Designing a minibinder against a DUF5655 domain-containing protein

The target is a DUF5655 domain-containing protein from Actinomycetes, and the binder is a 92-residue minibinder. Structures and binding effects alike are computed, the latter from how a model rates the interface; nothing here is measured.

Target sequence: MSAILDGMPTRWTCPRCDREFARAGQGHTCVPGCTVEETFAGKAPWQRSVYDAVLEHLRTLGDVHEDAVKVGVFLKRDRKLAELRPRSRDVLVYLWLPSPVETARIAPASWASGPRVGHKLSLRAVSDVDDEVRGWLTAAFAVS
Starting design: QDDDEDVDELMEAALDALMRKLDAMRRRRGMSEEDLESELEDLARYVLSEFDDELKKHGVKDADDAIDRLDEALRSILREYWENVRSDDDRQ

This is the structural model for those sequences.
């Protein structure tokens, strides 16, 4: 059967920065990676709980790679689907969705044009990871 | 003489660093849009991380607002760069 189904995904580790990517030689700027623990160092425990709740939902859908740097974590499949940045008052989330959505909670915020549209939302408590947010996470997962 | 003046100076330095790195990239025609986007996002994350370090060195207490302001400025610059690269490709 497929090696991918055996839980051994084919990933490429850049020999210069040690970050992992879906494709060998995938375009990127080499920046130092870190651990998710380091990204959340000095942040409130509720902010890490928001992050964990987002990951919990996504992992019911499939595998997700966490690509952490000091200011935030990209969540990736073949492409990024989200970025989470812990801030003093919230966890800022960028999501890449198949079409623009604008509500009181989420709005387009993409700088790159393309088939997916980047969006921005603010999560201020673990309870903000609700059915609406989980729906957006599912949509982002589906197009990544 | 307060944190706001230090933040403004650090922000200008960060924006200058971004502009120099963009100039050095030589615009890569023919690169897939996904690869270009990924490279530019990593560049922005690098600039933000360096800025965060500088804010900490200067004892800035409300670093999150400064980081947000820089992030919005970086995204605006990257959007212009992205559109210029695509326009140049389309002129053929």
């Amino acid at each position: 059967m497929s090696a991918i189904l055996d839980g051994m995904p084919t990933r490429w580790t850049c020999p210069r920065c040690d970050r992992e990517f879906a494709r060998a030689g995938q375009g990127h700027t080499c920046v130092p990676g870190c651990t998710v623990e380091e990204t959340f160092a000095g942040k409130a425990p509720w902010q890490r709980s928001v992050y964990d709740a987002v990951l919990e939902h996504l992992r019911t859908l499939g595998d997700v790679h966490e690509d952490a740097v000091k200011v935030g974590v990209f969540l990736k499949r073949d492409r990024k689907l989200a970025e989470l940045r812990p801030r003093s008052r919230d966890v800022l989330v960028y999501l890449w969705l198949p079409s623009p959505v604008e509500t009181a909670r989420i709005a387009p915020a993409s700088w790159a044009s393309g088939p997916r549209v980047g969006h921005k939302l603010s999560l201020r408590a673990v309870s903000d990871v609700d059915d609406e947010v989980r729906g957006w996470l599912t949509a982002a997962f589906a197009v990544s | 003489q307060d944190d706001d003046e230090d933040v403004d100076e650090l922000m200008e330095a960060a924006l200058d660093a971004l502009m120099r790195k963009l100039d050095a990239m030589r615009r890569r025609r023919g690169m897939s849009e996904e690869d270009l986007e990924s490279e530019l996002e990593d560049l922005a994350r690098y600039v933000l991380s360096e800025f965060d370090d500088e804010l900490k060195k200067h004892g800035v207490k409300d670093a999150d607002d400064a980081i947000d302001r820089l992030d919005e400025a970086l995204r605006s610059i990257l959007r212009e760069y992205w559109e210029n690269v695509r326009s140049d490709d389309d002129r053929q």

The starting design lays two helices, helix 2 and helix 3, against the target's strands and nearby loops. Helix 2 is rich in acids: Glu34 and Asp35 form salt bridges with the target's Arg23, Asp42 with its Arg19, and Glu37 and Glu41 with its Lys80. Among them sits a basic residue, Arg45, paired with the target's Asp67. On helix 3, Asp64 and Asp68 meet the target's Arg87 region, while Arg75, Leu78, Arg79 and Trp82 gather around its Trp111. Each variant below is compared with the working design, the best so far.

Problem: Glu39His on helix 2 and Arg79Gln on helix 3 are made together. Would you kindly say whether this variant is a gain or a loss for binding?
Solution: Seemingly a large loss, by prediction, so the working design stays as it is. Glu39 packs on the target's His28 and bonds through its own backbone to Thr29; Arg79 packs on Trp111 and hydrogen-bonds to the backbone of Ser110. The variant's modelled pose is too uncertain to show what replaces these contacts, or which change matters.

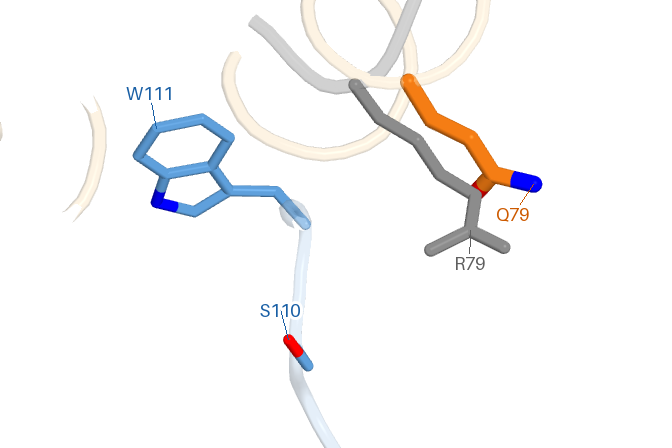
Arg79Gln laid onto the earlier design's pose, with the old side chain gray, the new one orange, and the target's Ser110 and Trp111 blue. Each close-up shows one of several predicted models, with close polar atoms joined by dashes; only those that persist from model to model count as bonds in the text.

Problem: Could Trp82Ser, on helix 3, cost the binder some of its grip on the target?
Solution: Yes, the predicted grip loosens, and Trp82 stays. It packs on the target's Trp111 and Ala112 and hydrogen-bonds to Ser113, whereas Ser82 holds nothing steadily. The likely reason is size: serine is too small to replace a broad aromatic surface.

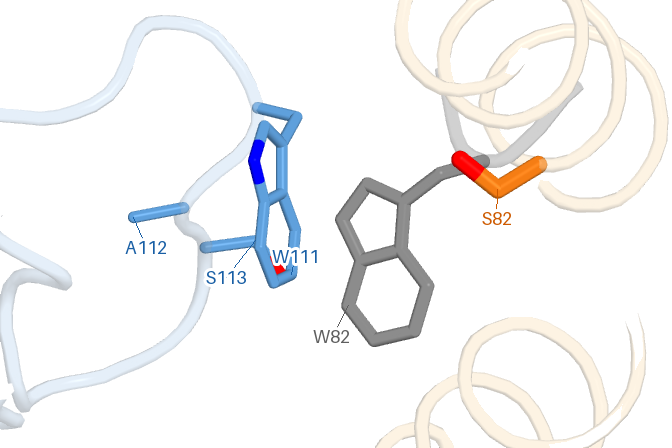
Close-up of Trp82Ser with the target's Trp111, Ala112 and Ser113.

Problem: Summarise the binding consequence of Asp65Ser, on helix 3.
Solution: Enhanced binding is predicted, and Ser65 joins the working design. Neither Asp65 nor Ser65 has a steady contact with the target. Elsewhere, Glu39 gains packing on the target's Gly27 and Tyr46 loses its packing on Val31. These shifts don't explain the gain.

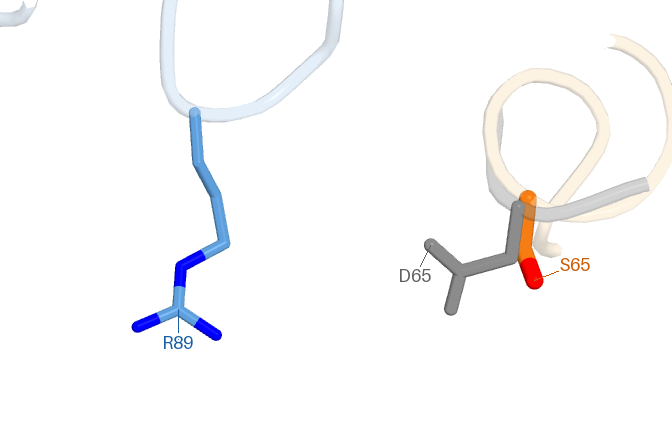
Close-up of Asp65Ser with the target's Arg89.

Problem: Glu39His now comes alone. Is this helix 2 variant a gain or a loss, in your view?
Solution: Seemingly neither; the prediction is a wash, and Glu39 is kept. His39 still packs on the target's Gly27 and His28 and keeps its backbone bond to Thr29. Its side chain adds hydrogen bonds to Thr29 and to the backbone of His28. Perhaps these polar extras add little to a contact already in place.

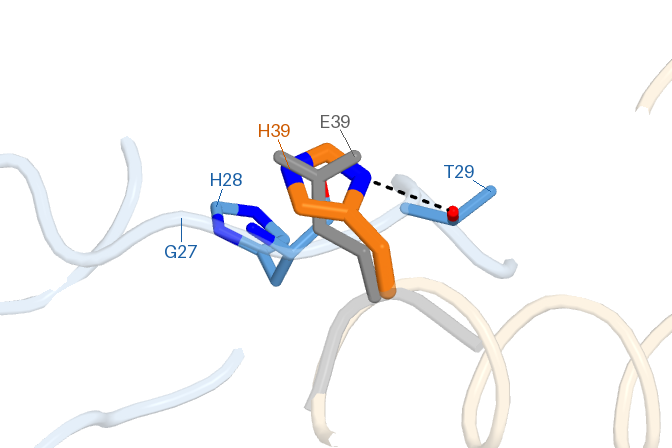
Close-up of Glu39His with the target's Gly27, His28 and Thr29.

Problem: Could Glu34Asn, on helix 2, cost the binder some of its grip?
Solution: Yes, the grip is expected to loosen, and Glu34 remains. Its salt bridge with the target's Arg23 disappears, and Asn34 only grazes Arg79 of the target. Asparagine is polar but uncharged, so the lost charge pairing is a plausible cause.

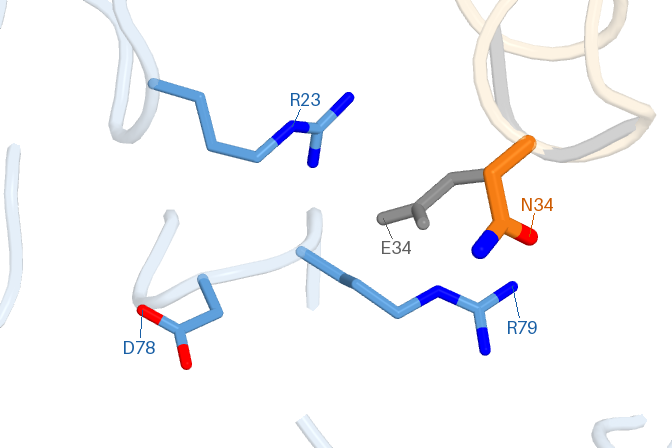
Close-up of Glu34Asn with the target's Arg23, Asp78 and Arg79.

Problem: Ser49Asn on helix 2 is paired with Asp68Tyr on helix 3. Summarise the consequence for binding.
Solution: Strongly reduced binding is predicted, and neither change is carried forward. Ser49 only brushes the target's Val31 and the strand from Val69 to Val71, while Asp68 forms a salt bridge with Arg87. The variant has no trustworthy modelled pose. Tyrosine's lack of a negative charge may contribute, but the two changes are not separated.

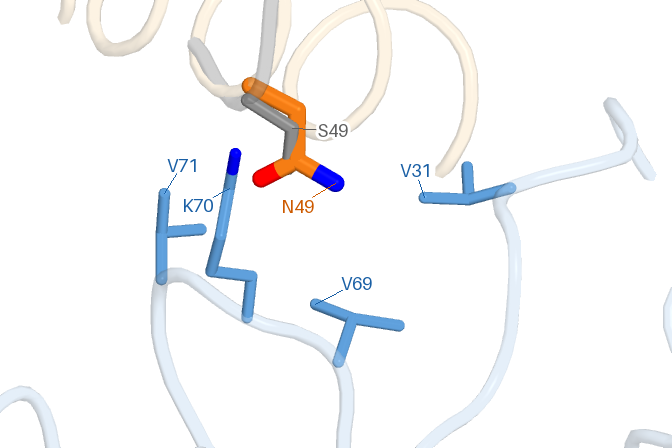
Close-up of Ser49Asn with the target's Val31, Val69, Lys70 and Val71.

Problem: Glu41Pro falls within helix 2. Would you call this variant a gain or a loss?
Solution: Seemingly a large loss, by prediction, and Glu41 stays. Pro41 still packs on the target's Phe74, Lys80 and Trp111, but the salt bridge with Lys80 is gone. Glu37 also loses its contacts with Lys80, Trp111 and Ala112. Proline fits poorly inside a helix, so a disturbed helix 2 is a likely contributor.

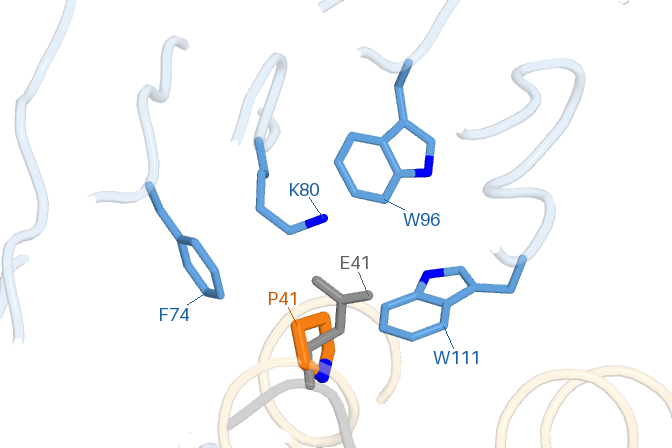
Close-up of Glu41Pro with the target's Phe74, Lys80, Trp96 and Trp111.

Problem: Could Glu34Gln on helix 2, together with Asp68Phe on helix 3, cost the binder some of its grip?
Solution: Yes, and the predicted loss is large; the working design is unchanged. Before the changes, Glu34 pairs with the target's Arg23 and Asp68 with its Arg87. Both replacements are uncharged, so neither salt bridge can persist. That may explain part of the loss, though the pose is too uncertain to confirm it or divide the blame.

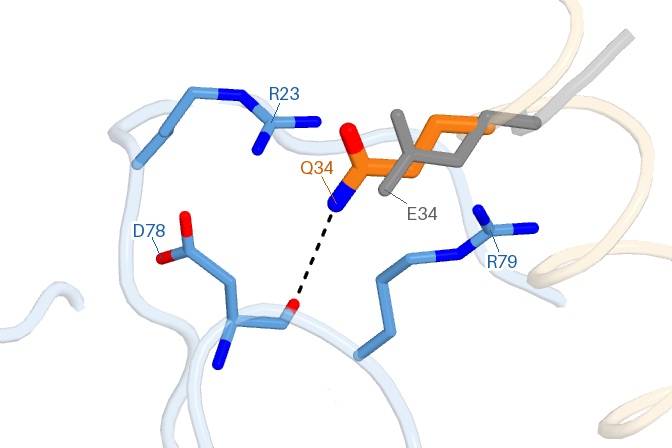
Close-up of Glu34Gln with the target's Arg23, Asp78 and Arg79.

Problem: Glu41Asp and Ala44Arg are made together on helix 2. Summarise the consequence for binding.
Solution: Enhanced binding is predicted, and both changes enter the working design. Asp41 keeps the salt bridge with the target's Lys80 and the packing on Phe74, but gives up Trp111. Ala44 touches nothing steadily, whereas Arg44 forms a salt bridge with the target's Glu83. That new charge pair is a reasonable source of the gain, though the changes are not tested apart.

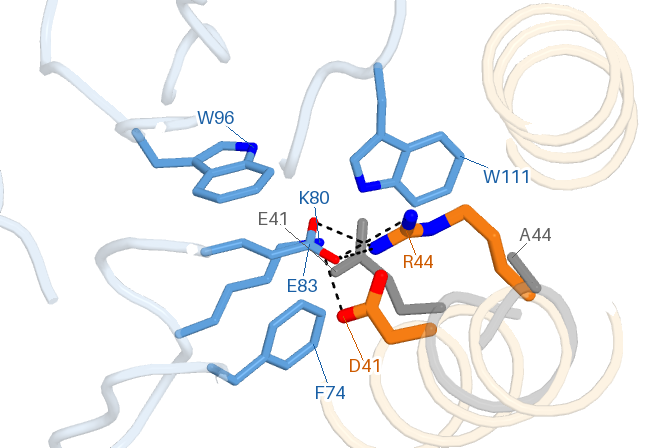
Close-up of Glu41Asp and Ala44Arg with the target's Phe74, Lys80, Glu83, Trp96 and Trp111.

Problem: Glu34Asn returns, now with Tyr46Leu, also on helix 2. Is the variant a gain or a loss?
Solution: Seemingly neither; binding is predicted to be about the same, and neither change is kept. Asn34 again loses the salt bridge with the target's Arg23, while Leu46 keeps Tyr46's packing on Val31. Both side chains at 46 are largely hydrophobic, which fits the preserved contact. Why losing the Arg23 pairing costs nothing here is not clear from the contacts.

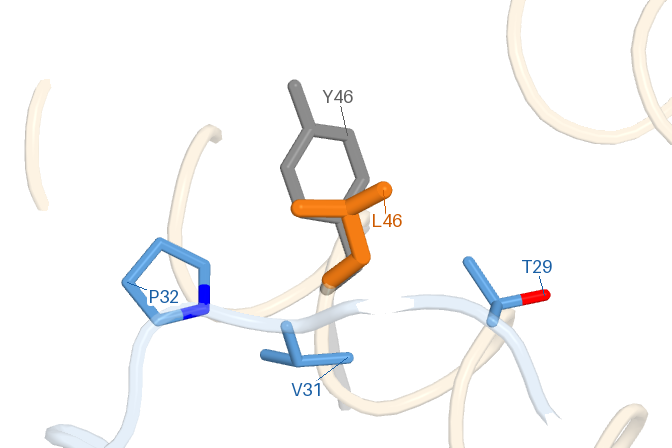
Close-up of Tyr46Leu with the target's Thr29, Val31 and Pro32.

Problem: Could Leu43Ser, on helix 2, cost the binder some of its grip?
Solution: No, the predicted grip stays about as before, and Leu43 is retained. Leu43 only skims the target's Thr29, while Ser43 hydrogen-bonds to it. Meanwhile, Glu37 loses its salt bridge with Lys80 but gains a hydrogen bond to Trp111. The small gains and losses may cancel.

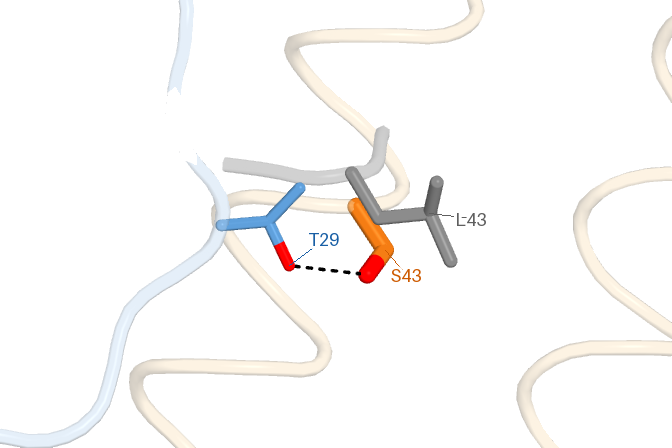
Close-up of Leu43Ser with the target's Thr29.

Problem: Glu37Asp and Leu40Ala are made together on helix 2. Summarise the consequence for binding.
Solution: Reduced binding is predicted, so both original residues stay. Asp37 keeps the salt bridge with the target's Lys80 but loses the hydrogen bond and packing at Ser113. Position 40 has no steady contact before or after. Aspartate's shorter side chain may explain the lost reach, but Leu40Ala could also contribute to the result.

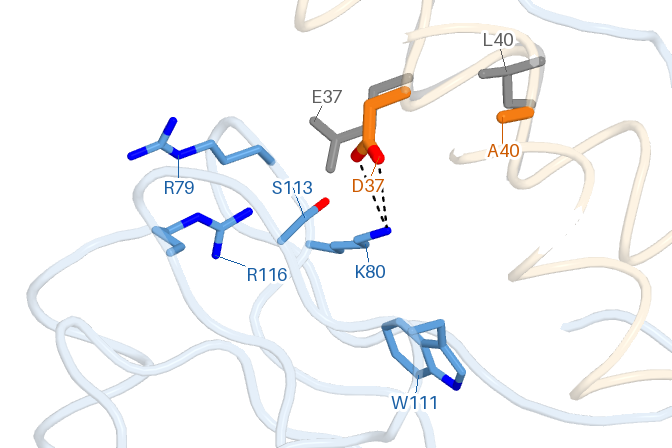
Close-up of Glu37Asp and Leu40Ala with the target's Arg79, Lys80, Trp111, Ser113 and Arg116.

Problem: Ser38Asn on helix 2 is joined by Arg79Gln on helix 3. Would you call the variant a gain or a loss?
Solution: Seemingly neither; the model expects little difference, and the working design stands. Asn38 loses Ser38's hydrogen bond to the backbone of the target's Gly27. Gln79 keeps the packing on Trp111 and adds a hydrogen bond to the backbone of Ala112. One polar contact may make up for the other.

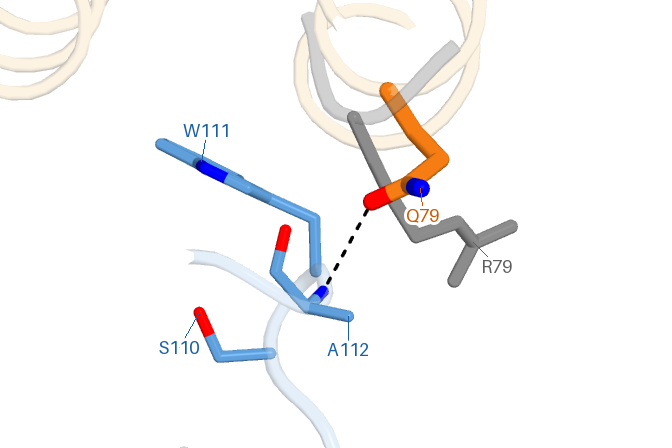
Close-up of Arg79Gln with the target's Ser110, Trp111 and Ala112.

Problem: Could Arg45Met on helix 2, with Arg79Gln on helix 3, cost the binder some of its grip?
Solution: Yes, the grip is predicted to loosen, and neither change is adopted. Met45 packs on the target's Val69, Val71, Gly72 and Phe74, but loses Arg45's salt bridge and backbone hydrogen bond with Asp67. Gln79 still packs on Trp111. Methionine cannot replace a charge pair, which probably matters, though this variant alone does not isolate it.

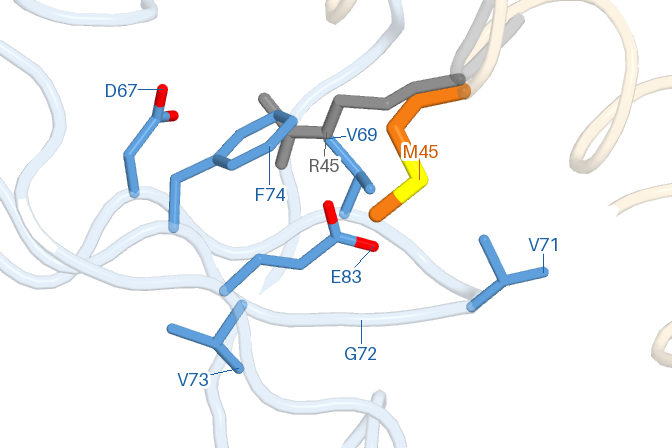
Close-up of Arg45Met with the target's Asp67, Val69, Val71, Gly72, Val73, Phe74 and Glu83.

Problem: Arg45Met is now made by itself. Summarise its consequence for binding.
Solution: Reduced binding is predicted again, and Arg45 stays. Met45 packs on the target's Val71, Gly72 and Phe74, but both links to Asp67 are lost. With no second change involved, the loss follows from this one; the missing positive charge is the likeliest reason, even though Arg45 also lies near the target's Arg19 and Lys76.

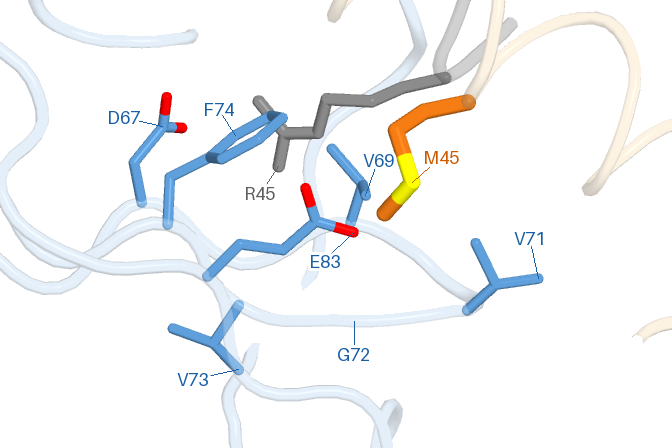
Close-up of Arg45Met, made alone, with the target's Asp67, Val69, Val71, Gly72, Val73, Phe74 and Glu83.

Problem: Glu37Leu puts a hydrophobic side chain on helix 2. Is this variant a gain or a loss?
Solution: Seemingly a loss, by prediction, and Glu37 remains. Leu37 still packs on the target's Ser113, but the salt bridge with Lys80 and the hydrogen bond to Ser113 vanish. Leucine can offer neither charge nor hydrogen bonding from its side chain, which plausibly accounts for the drop.

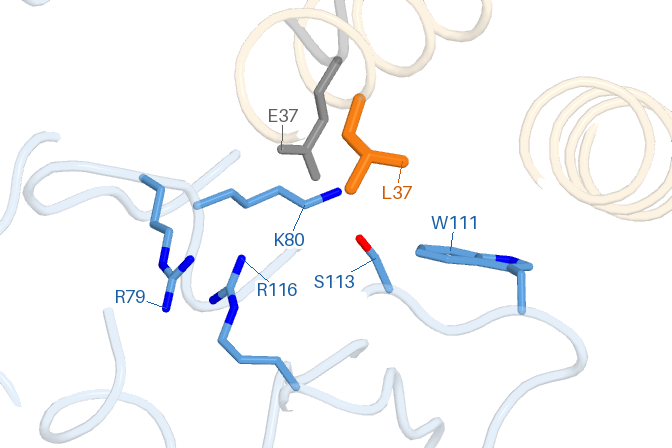
Close-up of Glu37Leu with the target's Arg79, Lys80, Trp111, Ser113 and Arg116.

The overall best is therefore the starting design with Asp65Ser, Glu41Asp and Ala44Arg. It is predicted to bind far better than the start, through a confidently modelled interface.

Final design: QDDDEDVDELMEAALDALMRKLDAMRRRRGMSEEDLESELDDLRRYVLSEFDDELKKHGVKDADSAIDRLDEALRSILREYWENVRSDDDRQ

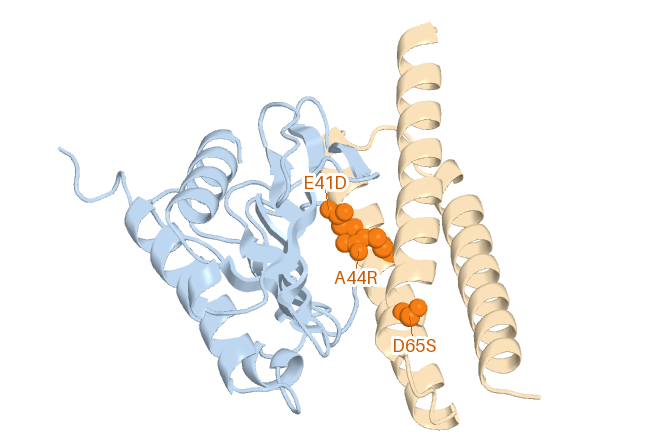
The whole final complex, target pale blue and binder pale orange, with the side chains that differ from the start as orange spheres.

What this target wants, as far as the predictions go, is charge matched to charge. Its basic patch favors acids on the binder: Asp42 for Arg19, Asp35 for Arg23, Asp41 and Glu37 for Lys80, and Asp68 for Arg85 and Arg87. Glu37 seems to need both its charge and its reach, though the evidence on reach comes from a paired change. Glu34 also pairs with Arg23, but its loss is predicted to hurt in one variant and not in another. The target's own acids call for arginine: Arg45 for Asp67, where methionine falls short, and Arg44 for Glu83, where the benefit is shared with Glu41Asp.

Around the target's Trp111, the predictions favor side chains that can pack, such as Arg75, Leu78 and either arginine or glutamine at 79. Trp82 matters in the starting design, but has no listed contact in the final one. Positions 39 and 43 tolerate single changes, while Ser65 helps for reasons the contacts don't show. Best avoided are proline at 41 and uncharged side chains at 37 or 45. Aromatic replacements for Asp68 also look risky, although each was tried only alongside another change.